# Reading a nanobody interface on an archaeal phosphohexomutase

The target is an alpha-D-phosphohexomutase alpha/beta/alpha domain-containing protein from a Candidatus Lokiarchaeota archaeon, and the sequence shown may be a single domain of it. The site is a largely helical surface, with contributions from strands and loops, that mixes charged and hydrophobic side chains.

Target sequence: MFPYFNKTRDGIFAAVKIIEILVKSGKKISDLVAQLPRYFSRRERVRIKNKNISLIIELVKKELINEGENVEQIDQDLRFGKGKEWFVLIHPSNTEPIIRVISEAKRESLARVHCEVTTKLIKLIIKGM

Starting binder, a 120-residue nanobody: QVQLVESGGGLVQPGGSLRLSCAASGFDMMEYRMSWVRQAPGEGFEWVSSINPFGGIKDGDSAKGRFTTSRDDAKNTLYLQMSNLQPEDTGVYYCATSDNYISGGEYTSWGQGTQVTVSS

In silico complex, binder last:
């Protein structure tokens, strides 16, 4: 890990250090960027119209627990995930008749898939109400 | 076009091991509940195990303690590591998908199966 940098003067120092690493390692800049931690994010909205938000959250939580997820609930927000690899947040809007699904993961495909599957689960539950 | 191709079956002695593979093409298997299902001669289908889109695994009674299901996202391939195989494990093993990602549902796509025979 590089030492701490001041924004204004350390810009030139950071550039020189990056060049030095490339020369010493024989690596491309793309290789070095790939070593930095990356998190991908996906977001979706689910319209709920006049359905009961509290009941939706209760049923979604029940199904996620049935699938083996460790679901945390704070107020009406649901969160589940796997350590530092990924998480999903289900967040009902206070001002609009929607539920937000927020998915973050170390891989783009995980963030996308977890968001899509969670969104579909919520829609299926709403449809069955 | 959606395809599921199972492989890795064969003849093995009791107590032996096999690793089955299911290569998927035309879709991303991460988006689906993927299952192993088997059919013994003259029997109906028996669910063996499943992996859901979040990576959660559920095992049927026949699989517990002996079979391990896994998925390689990069290869779009599902695996079943079978150990301590017995004659009652003989059958055709299928890889199957379900559109219901979290809740139960019907299988929508199947492979052609791979034969596993456990015999002396």
């Amino acid at each position: 890990m590089f030492p701490y940098f001041n924004k204004t003067r350390d810009g030139i120092f950071a550039a020189v250090k990056i060049i030095e690493i490339l020369v010493k390692s024989g690596k491309k800049i793309s290789d070095l960027v790939a070593q930095l931690p990356r998190y991908f994010s996906r977001r979706e909205r689910v319209r709920i119209k006049n359905k009961n938000i509290s009941l939706i959250i209760e049923l979604v939580k029940k199904e996620l627990i049935n699938e083996g997820e460790n679901v945390e609930q704070i107020d009406q927000d649901l969160r589940f995930g796997k350590g530092k690899e990924w998480f999903v947040l289900i967040h009902p809007s206070n001002t609009e008749p929607i539920i937000r699904v927020i998915s973050e993961a170390k891989r783009e495909s995980l963030a996308r898939v977890h968001c899509e599957v969670t969104t579909k689960l919520i829609k299926l539950i709403i449809k069955g109400m | 076009q959606v395809q599921l191709v199972e492989s890795g079956g064969g003849l093995v002695q009791p107590g032996g091991s096999l690793r089955l593979s299911c290569a998927a093409s035309g879709f991303d298997m991460m988006e689906y509940r993927m299952s192993w299902v088997r059919q013994a001669p003259g029997e109906g289908f028996e669910w063996v195990s499943s992996i859901n889109p979040f990576g959660g695994i559920k095992d049927g009674d026949s699989a517990k303690g002996r079979f391990t299901t896994s998925r390689d996202d990069a290869k779009n391939t599902l695996y079943l590591q079978m150990s301590n195989l017995q004659p009652e494990d003989t059958g055709v093993y299928y890889c199957a998908t379900s559109d219901n990602y979290i809740s139960g549902g019907e299988y929508t796509s199947w492979g052609q199966g791979t034969q596993v025979t456990v015999s002396s």

All structures here are computer models, and every effect on binding is calculated from them rather than measured. Numbering runs sequentially along each chain and follows no antibody scheme. Mutations are always in the binder, and each variant is built from and compared with the best design so far.

## CDR2 and the target's acidic edge

What does G56S do to the starting design? G56, in CDR2, makes no lasting contact with the target. The mutation is expected to enhance affinity and is carried forward. Serine rests against target G68 and hydrogen-bonds to target E69, although binder N52 loses a hydrogen bond to target E67. The likely benefit is a small hydroxyl donor within reach of a carboxylate.

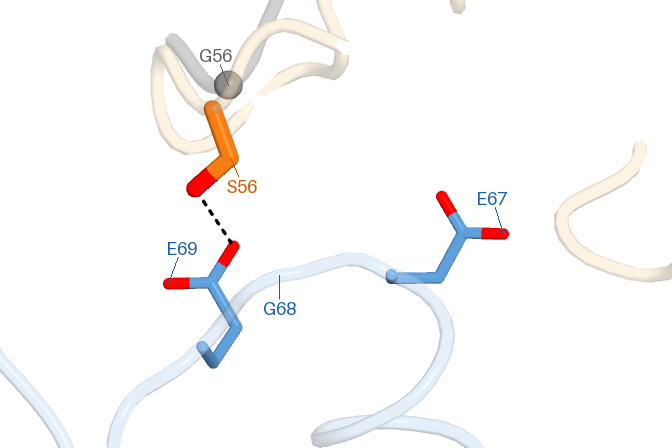
G56S beside target E67, G68 and E69, with the old side chain in gray, the new one in orange and target residues in blue. These views use one predicted model apiece and draw its polar contacts as dashes; the description keeps to bonds found in a majority of the models.

How does F54Y fare? F54, also in CDR2, sits among target E69, F80, W86, H114 and V117, a largely aromatic pocket. Predicted binding is essentially unchanged, so phenylalanine stays. Tyrosine keeps those contacts, reaches target L64 and hydrogen-bonds to target T118. The cost of burying its hydroxyl may offset the new bond.

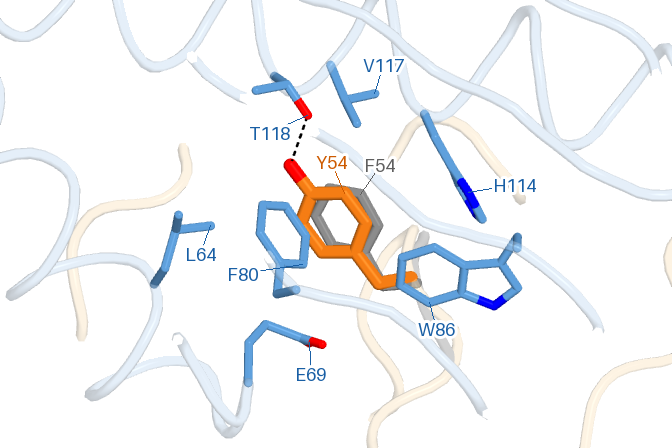
F54Y among target L64, F80, W86, H114 and T118.

What follows from N52R+P53K+S56D+Y101F? In CDR2, N52 hydrogen-bonds to target E69 and the E67 backbone, P53 meets target H114 and V117, and S56 touches target G68 and E69. Y101, in CDR3, lies against target E67, V117 and L121. The variant comes out far behind in the prediction, with no reliable binding arrangement. Crowding by two long side chains, or an aspartate facing target E69, could be responsible, but no single mutation can be blamed.

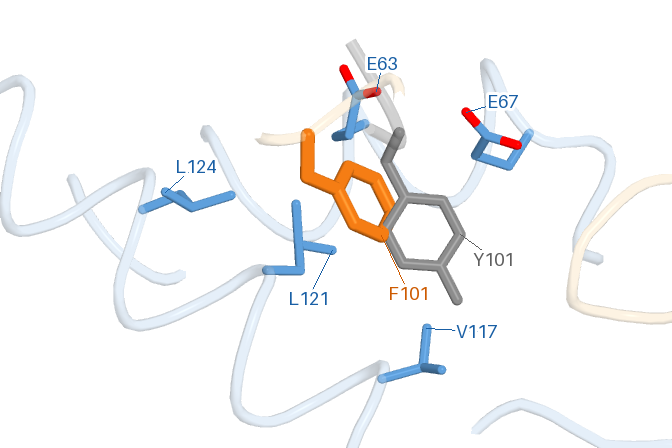
Y101F near target E63, E67, V117 and L121.

## The loops along the target's helices

What is the effect of D28E+Y101F? D28, in CDR1, forms a salt bridge with target R112, while Y101 covers target E67, V117 and L121. This is a better predicted binder, and both mutations are kept. E28 preserves the bridge, F101 adds contact with target E63, and binder N52 regains its bond to target E67. Longer reach at 28 or a less polar ring at 101 may help, though their shares cannot be separated.

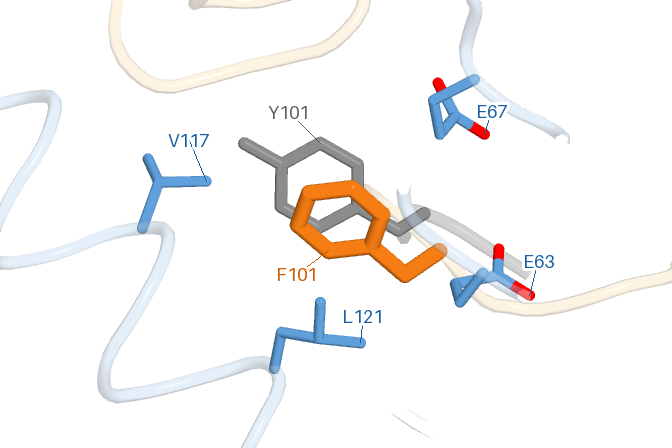
Y101F against target E63, E67, V117 and L121.

Where does P53K+F54L leave the design? P53 leans on target V117 and makes a backbone hydrogen bond to target H114, next to F54 in its pocket. The pair is expected to reduce affinity sharply. The model finds no trustworthy placement, perhaps because the loop gives up both a rigid proline and an aromatic ring.

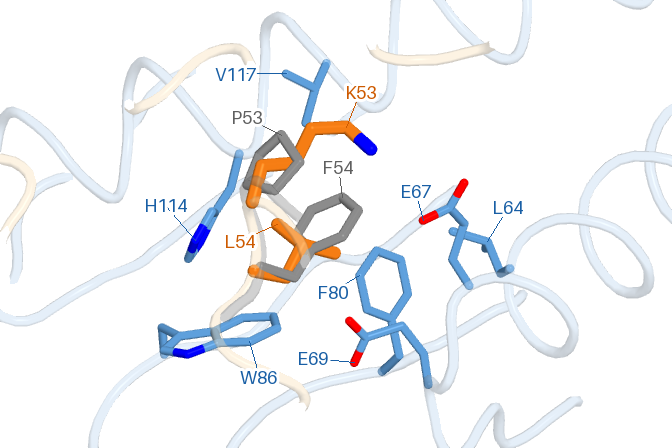
P53K+F54L near target F80, W86, H114 and V117.

Does E31D change anything? E31, in CDR1, touches target V113 and lies near the like-charged target E116. The variant comes out behind in the prediction. Aspartate gains a salt bridge with target R112 but leaves V113 and remains close to E116, while binder N52 loses a bond to target E67. Packing against the valine seems to be worth more than an extra charge pair.

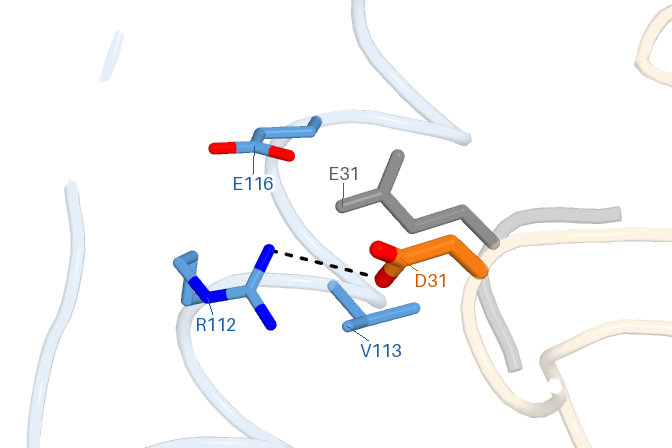
E31D beside target R112, V113 and E116.

What about R33Y+P53T+F54M+N100F? R33, in CDR1, forms a salt bridge with target E67. P53 and F54 share target H114 and V117, and N100, in CDR3, only grazes target V117 and L124. The result is a much poorer predicted binder whose position on the target is uncertain. Removing a charge pair while remodelling CDR2 is a plausible cause, but the four effects are entangled.

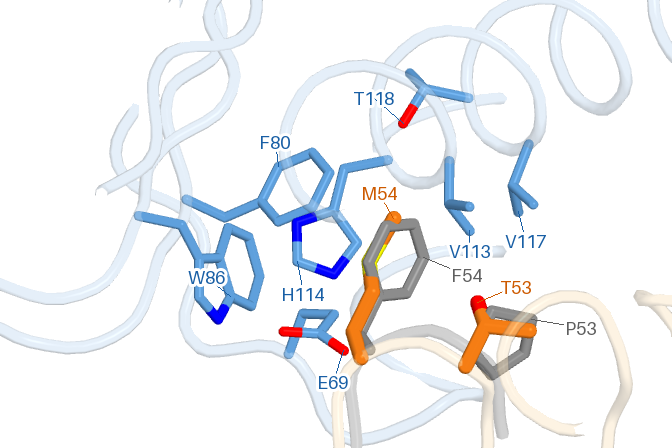
P53T+F54M near target F80, W86, H114 and V117.

## The aromatic pocket and its surroundings

What does F54I do by itself? The phenylalanine contacts target E69, F80, W86, H114 and V117. A large drop in affinity is expected, and no dependable model of the complex emerges. Because this mutation stands alone, it suggests that hydrophobicity is not enough: a short, branched side chain probably cannot fill the space as a flat ring does.

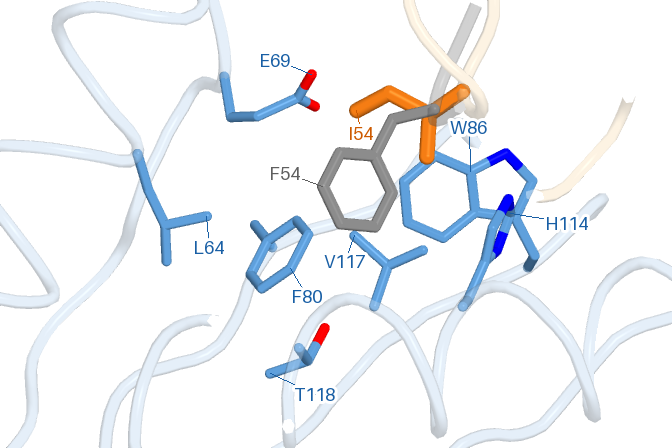
F54I laid onto the earlier design's pose, among target F80, W86, H114 and V117.

How does I102V compare? I102, in CDR3, now only brushes target L124. The prediction is about level, and isoleucine is retained. Valine makes no persistent contact, so this position appears to contribute little in the current design.

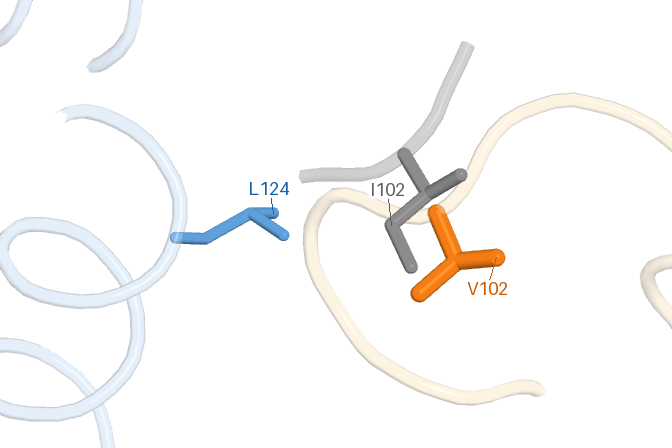
I102V near target L124.

What happens with M30E? M30, in CDR1, lies across target S109, L110 and V113. The mutation is expected to reduce affinity. Glutamate keeps V113 and pairs with target R112, but the bridges from binder E28 to target R112 and from framework D73 to target R107 disappear. Binder N52 switches a bond from target E67 to E69, and binder S103 gains one to target N66. The new acid seems to displace an existing partner of R112 while sacrificing hydrophobic contact.

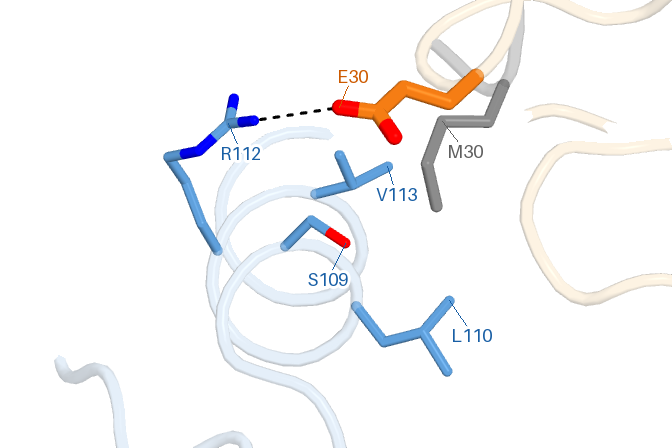
M30E beside target S109, L110, R112 and V113.

How does M30F+E31I+S56R+N100Q turn out? M30 covers target S109, L110 and V113, and E31 also touches that valine. S56 bonds to target E69, while N100 skims target V117 and L124. The variant falls far behind in the prediction. F30 and I31 touch only target V113, and Q100 stays marginal. R56 forms a salt bridge with target E69 and a hydrogen bond to the target G81 backbone. Reduced packing at 30 may contribute, but the contacts do not explain so large a loss.

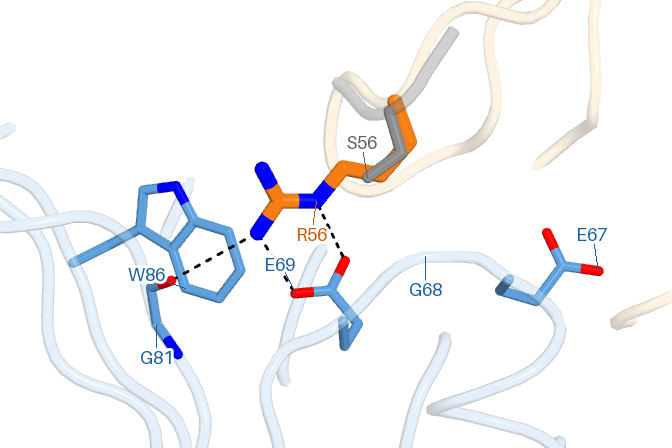
S56R near target E67, G68, E69, G81 and W86.

What comes of F54T+F101N? F54 occupies the pocket, and F101 spans target E63, E67, V117 and L121. Predicted affinity is greatly reduced, and the binder cannot be placed with confidence. Two broad rings become small polar groups, probably leaving the surface around target V117 poorly covered.

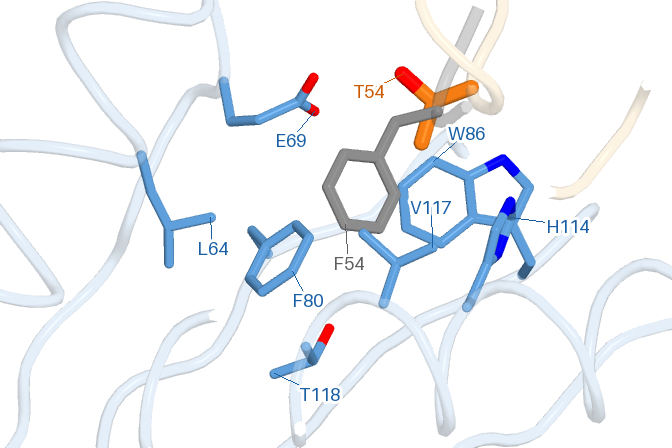
F54T laid onto the earlier design's pose, among target F80, W86, H114 and V117.

## Polar contacts around the pocket

What does R33Y+S56A bring? R33 pairs with target E67, and S56 donates a hydrogen bond to target E69. This is a far poorer predicted binder. Tyrosine touches and hydrogen-bonds to E67 but carries no charge, and alanine scarcely reaches either glutamate. Weakening both links to this acidic edge is the likely cost.

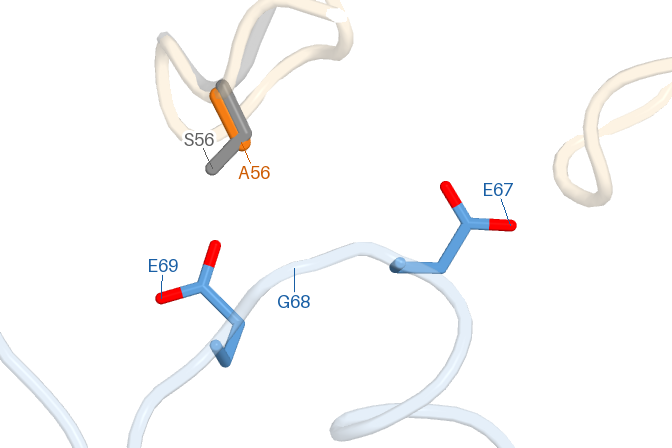
S56A beside target E67, G68 and E69.

And E28T+R33W+F54Y+S56Y? E28 and R33 form salt bridges with target R112 and E67, respectively, while F54 fills the pocket and S56 bonds to target E69. Affinity is expected to fall steeply. T28 loses touch with the target, W33 meets target V117, and Y56 rests on target E67 and G68. Y54 bonds to target T118, but binder N52 loses its bond to the target E67 backbone. Added aromatic contact apparently cannot replace the missing polar links.

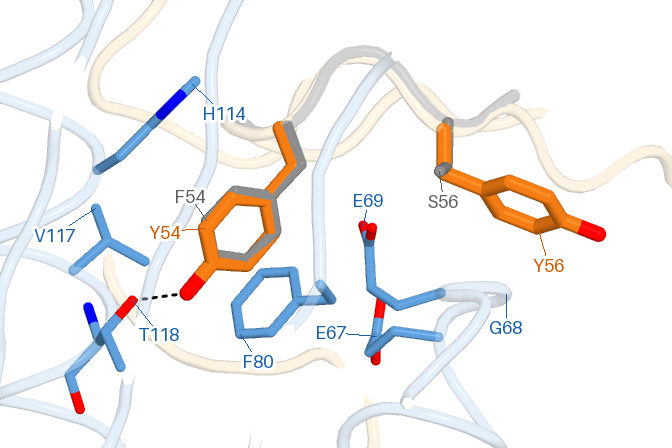
F54Y+S56Y near target E67, G68, E69, F80 and T118.

Where does E31I+R33H+F54I+F101Y stand? E31 touches target V113, R33 pairs with target E67, and F54 and F101 both contact target V117. It comes out far behind in the prediction, without a credible docked structure. F54I had a similar effect alone and could account for this, so little is learned about the other three mutations.

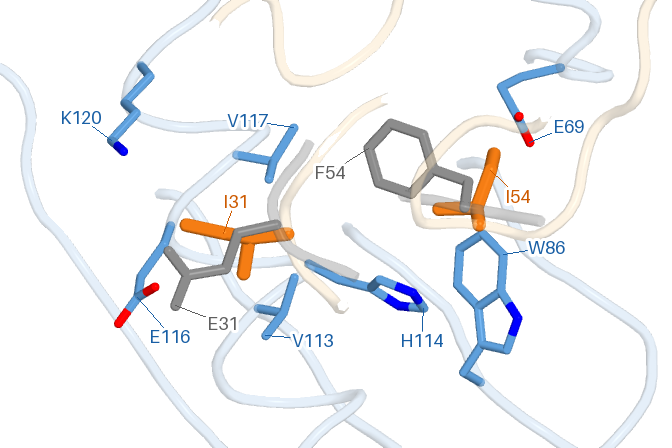
E31I+F54I laid onto the earlier design's pose, near target W86, V113, E116 and V117.

What is predicted for E28R+S56G? E28 pairs with target R112, and S56 bonds to target E69. The variant is expected to bind much more weakly. R28 puts a positive charge near R112, glycine makes no regular contact, and binder D73 loses its bridge to target R107. Repulsion probably compounds the reversal of the earlier gain at 56.

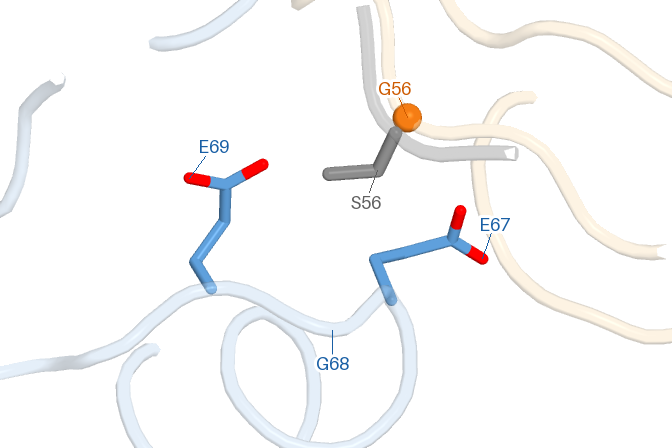
S56G beside target E67, G68 and E69.

## Loop shape and the rim of the site

How does P53N fare? P53 touches target V117, and its backbone bonds to target H114. The change gives a poorer predicted binder. Asparagine keeps V117 but loses the H114 bond. Binder N52 shifts a bond from target E67 to E69 and binder S56 meets target G68, while binder E31 and D73 lose hold of target V113 and R107, respectively. These scattered changes suggest that proline helps set the loop's shape and the binder's seating.

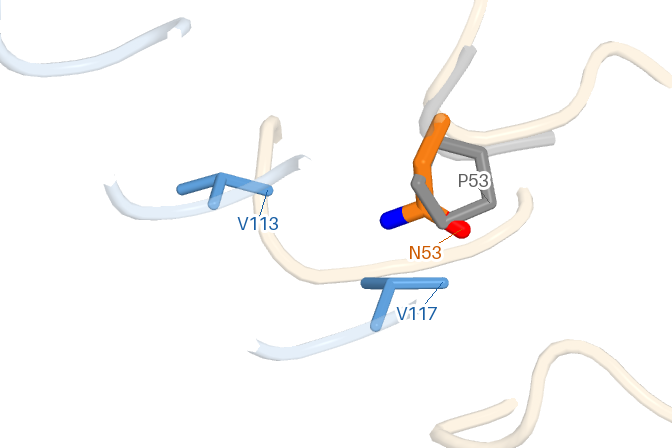
P53N near target V113 and V117.

What does Y32L+F54Y+D99E+N100P do? Y32 in CDR1 and D99 in CDR3 have no consistent target contacts, N100 grazes target V117 and L124, and F54 sits in the pocket. The variant comes out ahead in the prediction, and all four mutations are kept. E99 reaches target K120 to form a salt bridge, and Y54 adds target L64 and a hydrogen bond to target T118. L32 and P100 make no stable contact but might shape their loops. Since F54Y alone was neutral earlier, the new bridge is a plausible contributor, though no variant isolates it.

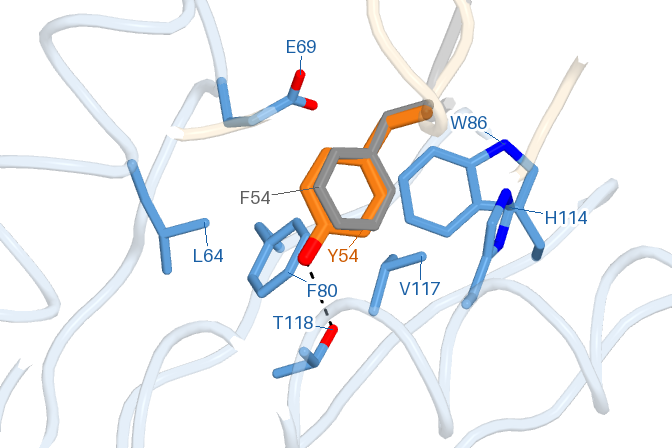
F54Y among target L64, F80, W86, H114 and T118.

## The resulting interface

The best design overall carries D28E+Y32L+F54Y+G56S+D99E+N100P+Y101F. It is a far better predicted binder than the start, and its interface is modelled with confidence.

Final sequence: QVQLVESGGGLVQPGGSLRLSCAASGFEMMELRMSWVRQAPGEGFEWVSSINPYGSIKDGDSAKGRFTTSRDDAKNTLYLQMSNLQPEDTGVYYCATSEPFISGGEYTSWGQGTQVTVSS

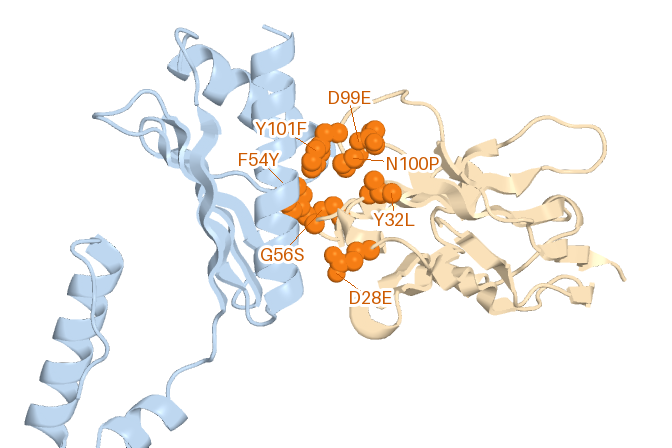
The whole final complex, with the target in pale blue, the binder in pale orange and side chains that differ from the start as orange spheres.

## What this target wants from a binder

The predictions favor an aromatic ring, phenylalanine or tyrosine, at binder position 54, in the pocket lined by target F80, W86, H114 and V117. They favor proline beside it at 53, and the best design has a second ring at 101 over target V117 and L121. Methionine at 30 and glutamate at 31 supply packing around target V113.

Around this core, the favored designs match the target's charges. Binder R33, N52 and a small hydroxyl at 56 engage target E67 and E69, with binder K58 bonding to the target N66 backbone. Acidic binder residues at 28, 73 and 99 meet target R112, R107 and K120, respectively. Position 102 tolerates either isoleucine or valine.

The predictions argue against non-aromatic residues at 54, replacing proline 53, and trading packing at 30 or 31 for another salt bridge. Variants that remove R33 or put a positive charge at 28 also fare poorly, although those changes appear only in combination with others.